# Minibinder mutations against the HGH1 homolog

The target is the protein HGH1 homolog from Sordariomycetes, possibly a single domain of it. Its binding site is a helical surface rich in leucine and isoleucine, bordered by charged and aromatic side chains.

Target sequence: MPTELEELVGFIADPKPEIRALATEHLIPYSTSQPDIFKVESYKPVKNLKLLIRDNPKIAEHVITILINLAADRDVLEILATDDKFLDEILRQIIVSKRIHYSVPMS

Starting minibinder, 86 residues: MPLEEMTKEQLHEEFKKLLKEVQDEMKRDYEKGINPGMAHLILLQLGLLEEVVKGIMKEKDVQKAMRKLIKAVKTLQEVAKIMRKN

Predicted structure:
């Protein structure tokens, strides 16, 4: 039987954005305190998080925070750093975000 | 110096310099209340990029990847300058 924490990690990839948002928000502290839970199923949680950096801004903030915290782990960092497509996606998301940032009227 | 002539360490220092310039720009925007939600997201994206680059620096053949990264960050800076003027 999966623990509550293991179930929460499973919700990272949930098709409903409100479920992904809740799961990623609550997982942030565990990315520093219990990083090994993200290594289950051959790093499936990490692989899912990599895909979600392009999610809507609120979810993306949670996901990126988790990935920054997990990068302290040598094995996770290697997975992130050796994936050229992930690197390209980070760069693409920065360009998209900067275009939005400068196109919104200042209030 | 052309990026093609730089060592791995010189490329890393150039990347860190450029990254900090963009980070400082976004921090100023955040502090001034200029689209602070988006500025915060960009700061997180830049933070993730910085962490990933630390991992890239541990690999054997990094010079091409680092030159690509530096060019991308320079493009981000130039796009921002153009958009601010318009």
């Amino acid at each position: 039987m999966p623990t509550e924490l293991e179930e929460l990690v499973g919700f990272i990839a949930d098709p409903k954005p409100e479920i992904r948002a809740l799961a990623t928000e609550h997982l942030i502290p565990y990315s520093t305190s219990q990083p090994d839970i993200f290594k289950v199923e051959s790093y499936k949680p990490v692989k899912n998080l990599k895909l979600l950096i392009r999610d809507n801004p609120k979810i993306a903030e949670h996901v990126i925070t988790i990935l920054i915290n997990l990068a302290a782990d040598r094995d996770v960092l290697e997975i992130l750093a050796t994936d050229d497509k992930f690197l390209d996606e980070i760069l693409r998301q920065i360009i998209v975000s900067k275009r939005i940032h400068y196109s919104v009227p200042m209030s | 110096m052309p990026l093609e002539e730089m060592t791995k360490e010189q490329l890393h220092e150039e990347f860190k310099k450029l990254l900090k310039e963009v980070q400082d720009e976004m921090k100023r925007d955040y502090e001034k209340g200029i689209n602070p939600g988006m500025a915060h997201l960009i700061l997180l994206q830049l933070g993730l990029l910085e962490e990933v680059v630390k991992g890239i620096m541990k690999e054997k053949d990094v010079q091409k990847a680092m030159r690509k990264l530096i060019k991308a960050v320079k493009t981000l800076q130039e796009v921002a300058k153009i958009m601010r003027k318009n």

Binder helix 2 lies across target I64, I68, I90 and I94. Helix 3 covers target L87, L91 and I95, while helix 1 reaches target K98, H101 and Y102. All structures and binding outcomes here are computed, not measured. Each variant mutates the reference, meaning the best binder so far, and is compared with it.

1. Q45→W and E51→W place two tryptophans on helix 2. Q45 contacts target Q93 and I94 and hydrogen-bonds to S97, while E51 rests against target A71. Predicted binding is greatly reduced. W45 reaches target I53, I64 and I90 but gives up the hydrogen bond, and W51 spreads over target I68, A71, A72 and L77. Binder E25 loses target K98 and Y102, and binder M26 loses target H101. The bulk may unseat the binder, though neither mutation can be blamed alone.

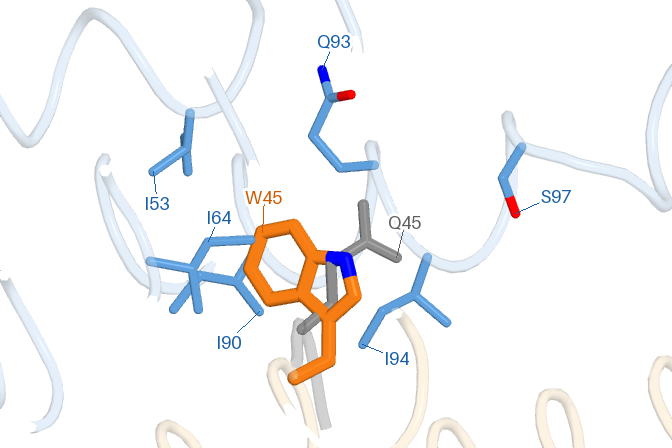
Q45→W, with the old side chain in gray, the new one in orange, and target residues including I64, I90, I94 and S97 in blue. Here and below, any dashes link polar atoms that lie close in one sampled model; some don't hold up in repeat predictions, and the text doesn't count them.

2. E59→F replaces a loop glutamate that only grazes target T82. Predicted binding is essentially unchanged, and the mutation is not kept. F59 lies against target R74, L77 and E78, and binder K60 forms a salt bridge with target D84. Binder V52 leaves target L80 and A81, so gains and losses may cancel.

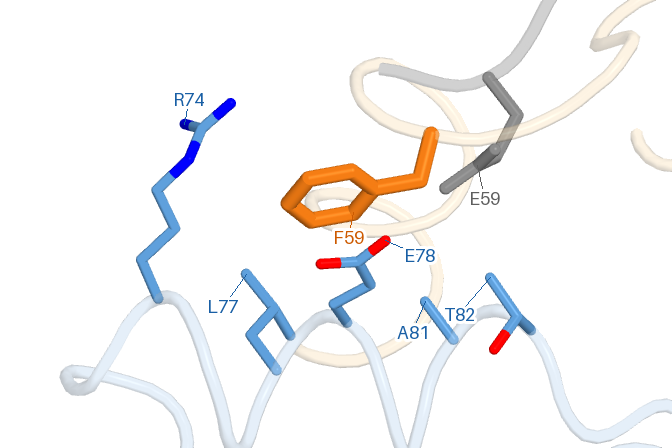
E59→F beside target R74, L77, E78 and T82.

3. I34→H changes a loop residue touching target M106, and L41→W enlarges a helix 2 residue touching target P57 and E61. The pair is predicted to impair binding severely. H34 has no stable partner, while W41 meets target A60 and I64 and hydrogen-bonds to the backbone of Q93. The binder shifts and loses contacts at E25 and M26, possibly to make room for the indole.

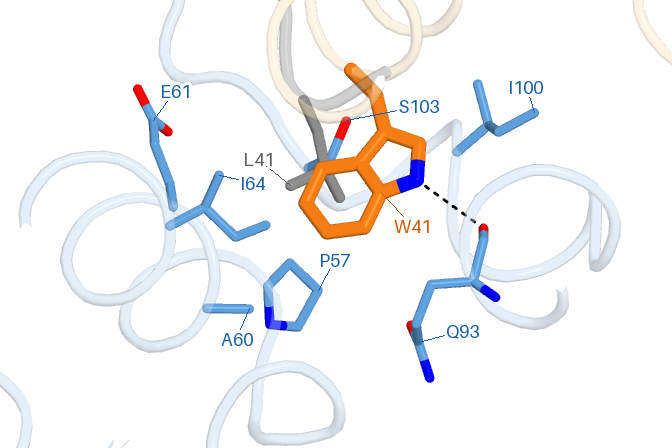
L41→W among target P57, A60, E61, I64 and Q93.

4. H40→R alters a helix 2 histidine in marginal contact with target E61. It is expected to reduce affinity sharply. The binder can no longer be placed reliably on the target. Arginine beside glutamate might suggest a salt bridge, and the contacts do not explain the loss.

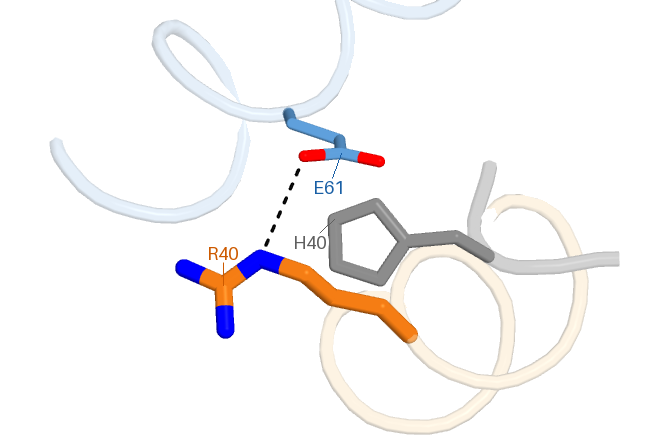
H40→R near target E61.

5. H40→F puts a nonpolar ring at the same position, at the fringe of target E61. Predicted binding is greatly reduced, with no dependable bound arrangement. Since charged and nonpolar replacements fare alike, histidine's particular size or polarity may matter.

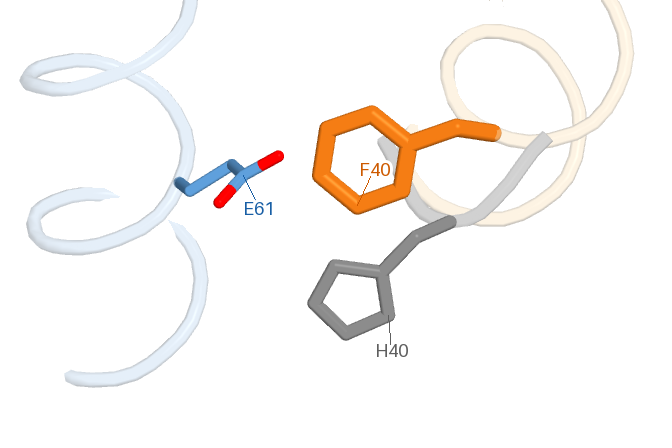
H40→F near target E61, with the variant overlaid on the reference pose.

6. M38→W and L69→Y add aromatics to helices 2 and 3. M38 touches target S97, I100 and H101, and L69 touches target L87 and L91. Predicted binding stays about the same, and neither mutation is retained. W38 moves to target K98 and Y102, while Y69 keeps the leucine's partners. Binder E25 and M26 lose contacts here too, so that loss need not be decisive. New packing of binder I42 on target I94 and binder V52 on target L87 may compensate.

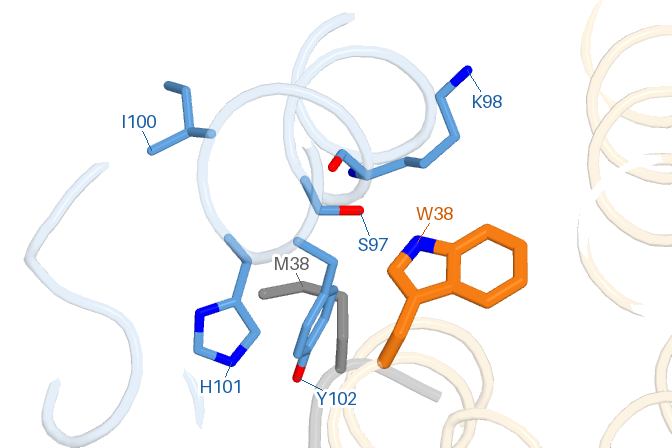
M38→W with target S97, K98, I100, H101 and Y102.

7. L44→S and L46→R make two helix 2 leucines polar. L44 sits against target E61 and I64, and L46 against target I94. The variant is predicted to impair binding greatly, and no convincing complex emerges. Serine probably gives up packing while arginine brings charge to a nonpolar surface, but their effects cannot be separated.

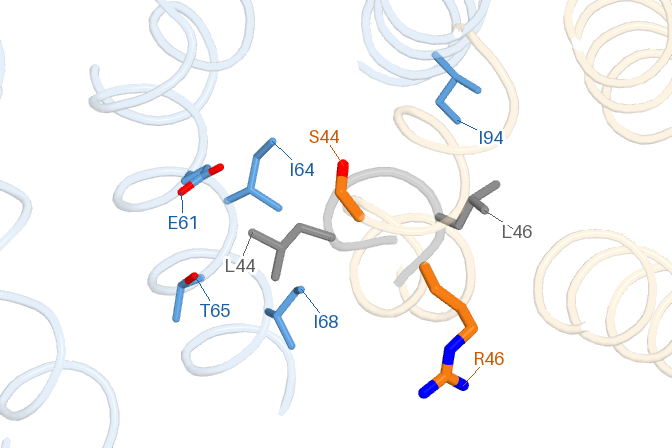
L44→S and L46→R overlaid on the reference pose, with target E61, I64 and I94.

8. L41→G removes the side chain that meets target P57 and E61, and R84→I changes a residue lying against target Y102. Predicted binding falls steeply. Neither new residue holds a lasting contact, and the binder shifts, losing interactions at E25 and M26. Glycine may also loosen helix 2, although either mutation could be responsible.

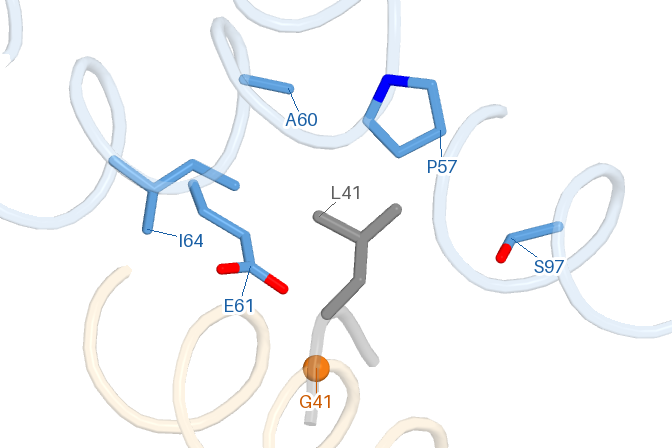
L41→G with target P57, A60, E61 and I64.

9. L41→F, on its own, puts an aromatic ring in place of the leucine at target P57 and E61. It is expected to reduce affinity substantially. F41 contacts target A60, E61 and I64, but the binder moves and again loses contacts at E25 and M26. Together with the tryptophan and glycine variants, this suggests that leucine's shape matters as well as its hydrophobicity.

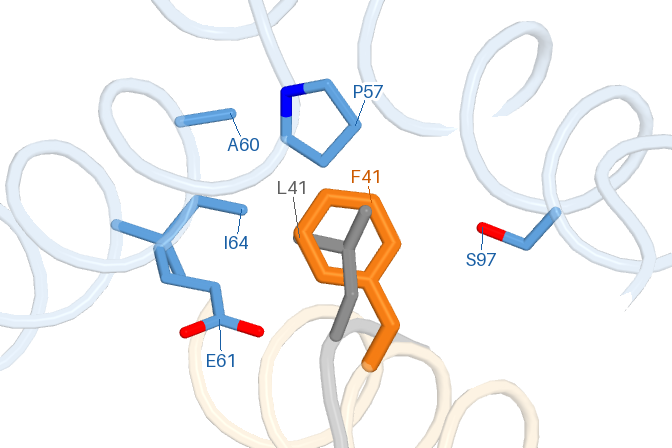
L41→F with target P57, A60, E61 and I64.

10. M83→K changes a methionine near the binder's C terminus that touches target R99 and Y102. It is predicted to improve binding, and this variant becomes the reference. K83 keeps only the Y102 contact. Binder M26 now also packs against that target tyrosine, binder D29 hydrogen-bonds to it, and binder V79 meets target K98. The benefit may therefore come indirectly, from better seating around Y102.

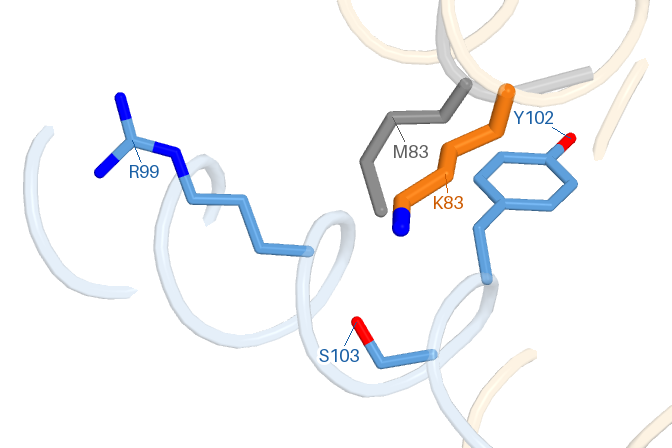
M83→K beside target R99, Y102 and S103.

11. K64→R preserves the charge of a helix 3 residue with no persistent target contact. Predicted binding is greatly reduced, and the binder's placement becomes uncertain. The contacts offer no explanation for so large an effect from a conservative mutation.

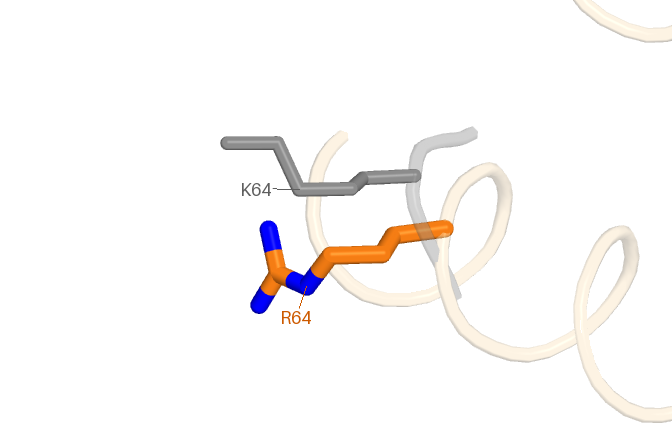
K64→R overlaid on the reference pose, with no target residue close enough to draw.

12. L48→A shortens a helix 2 leucine nestled among target I64, L67, I68 and I90, while K83→N replaces the lysine at target Y102. The pair is expected to reduce affinity severely. No reliable complex is modelled. Leaving the hydrophobic patch unfilled is a plausible cause, though the asparagine may contribute.

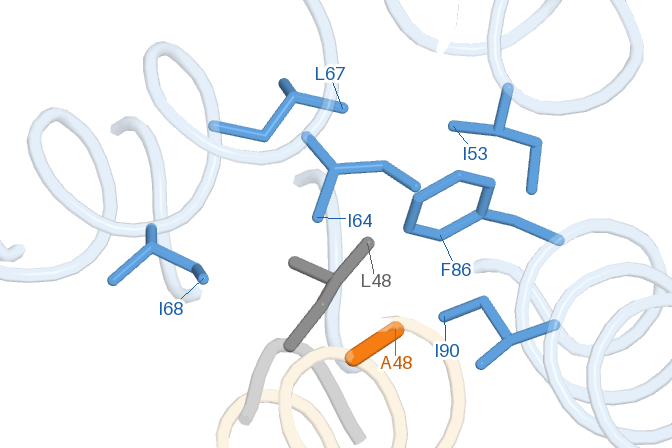
L48→A overlaid on the reference pose, with target I64, L67, I68 and I90.

13. H40→W enlarges the histidine that skims target E61, and K83→P replaces the lysine touching target Y102. Predicted binding is much reduced, with no well-defined docking. This fits the other replacements of binder H40, but proline could also distort the backbone near the C terminus.

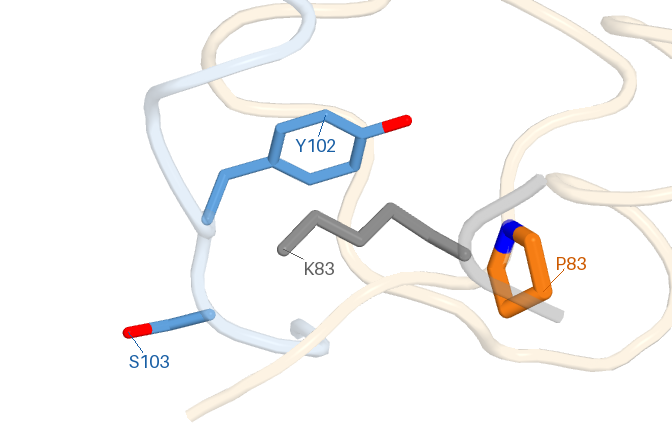
K83→P beside target Y102 and S103.

14. I34→F and M38→K alter neighboring parts of the binder. In this reference I34 only brushes target H101, while M38 contacts target S97, I100 and H101. Predicted binding is about unchanged, so the reference stays. F34 packs against target H101 and Y102, and binder L41 loses target P57. K38 keeps methionine's partners, probably because lysine's long aliphatic stem can cover the same surface.

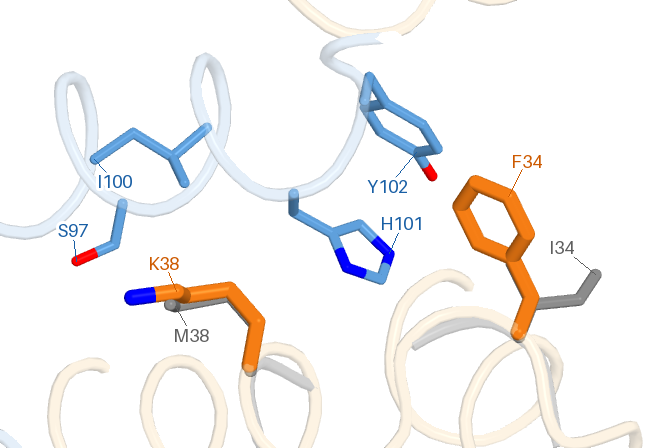
M38→K and I34→F with target S97, I100, H101 and Y102.

15. L48→D puts a short acidic side chain where leucine meets target I64, L67, I68 and I90. It is predicted to impair binding drastically. The binder adopts a different pose, with D48 away from that patch and only glancing target K98. The likely reason is the cost of burying a carboxylate among nonpolar side chains.

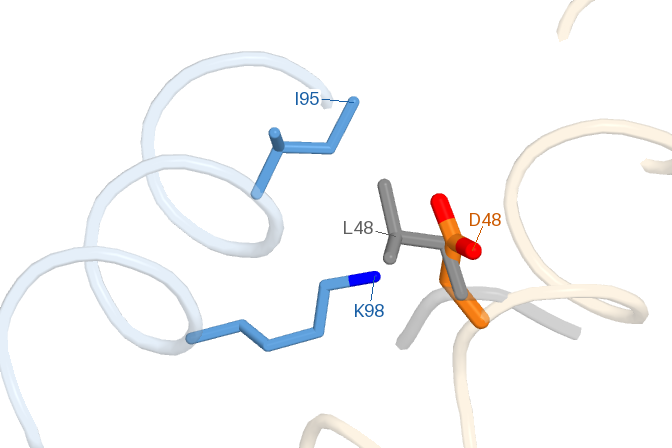
L48→D with target I95 and K98, the reference binder overlaid on the variant's pose.

16. A72→V enlarges a helix 3 alanine that sits against target L91. Predicted binding is reduced. V72 makes only faint contact with target L91 and I95. Binder M26 and D29 lose target Y102, and binder L76 loses a backbone hydrogen bond to target K98. The branched side chain may fit poorly between the helices, disturbing contacts farther along.

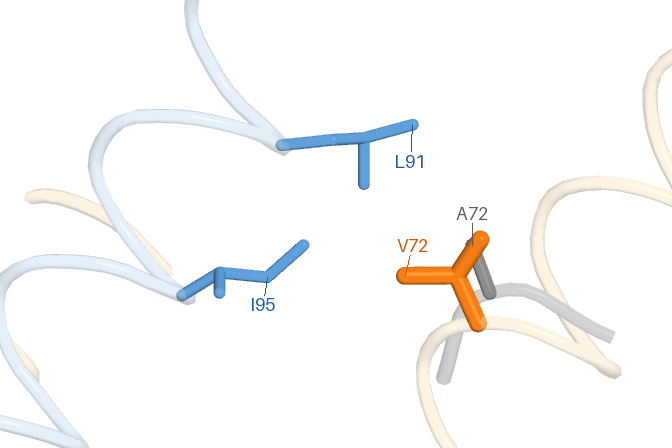
A72→V facing target L91 and I95.

17. L19→I changes a helix 1 residue with no regular target partner, and G47→E adds a side chain where helix 2 just reaches target I68. The pair is expected to enhance affinity, and both mutations enter the reference. I19 remains out of contact, while E47 packs against target I68. Binder Q45 gains a hydrogen bond to target Q93, and binder K68 bonds to the backbone of target A81 and pairs with target D84. Packing on target P57, L80 and A81 is lost. Glutamate's extra surface and greater helix propensity may explain the gain, but neither mutation is tested alone.

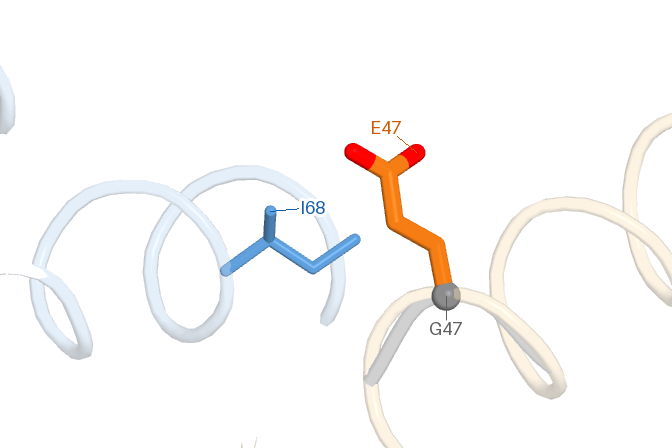
G47→E beside target I68.

The best design carries L19→I, G47→E and M83→K. Its predicted binding is greatly improved over the start, and its interface is modelled with confidence.

Final sequence: MPLEEMTKEQLHEEFKKLIKEVQDEMKRDYEKGINPGMAHLILLQLELLEEVVKGIMKEKDVQKAMRKLIKAVKTLQEVAKIKRKN

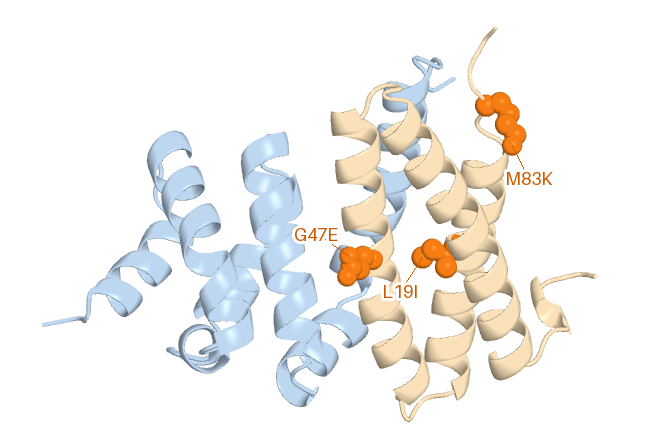
The final complex, with the target in pale blue, the binder in pale orange, and the side chains that differ from the start as orange spheres.

The predictions favor a binder with medium-sized aliphatic residues at the center of helix 2. Binder L48 covers target I64, L67, I68 and I90, while binder L46 and L49 extend that packing to target I94. Beside them, binder Q45 hydrogen-bonds to target Q93 and S97, and binder E47 rests on target I68.

The modelled rim calls for complementary polar groups. Binder E25, D29 and N35, helped by M26 and M38, engage the patch formed by target K98, H101 and Y102. On helix 3, binder K68, K71 and E78 pair with target D84, D88 and R99, respectively. That helix now packs through T75 and V79 instead of L69, A72 and L76, suggesting that it has repositioned. Lysine is favored over methionine at binder position 83, although it is not among the final contacts.

The predictions argue against aspartate at binder position 48, an aromatic ring at 41, valine at 72, and paired tryptophans at 45 and 51 or the serine and arginine pair at 44 and 46. They also favor keeping binder H40 and K64, despite little or no target contact. Variants with aromatics at 34, 38 or 59 form new contacts without improving predicted binding.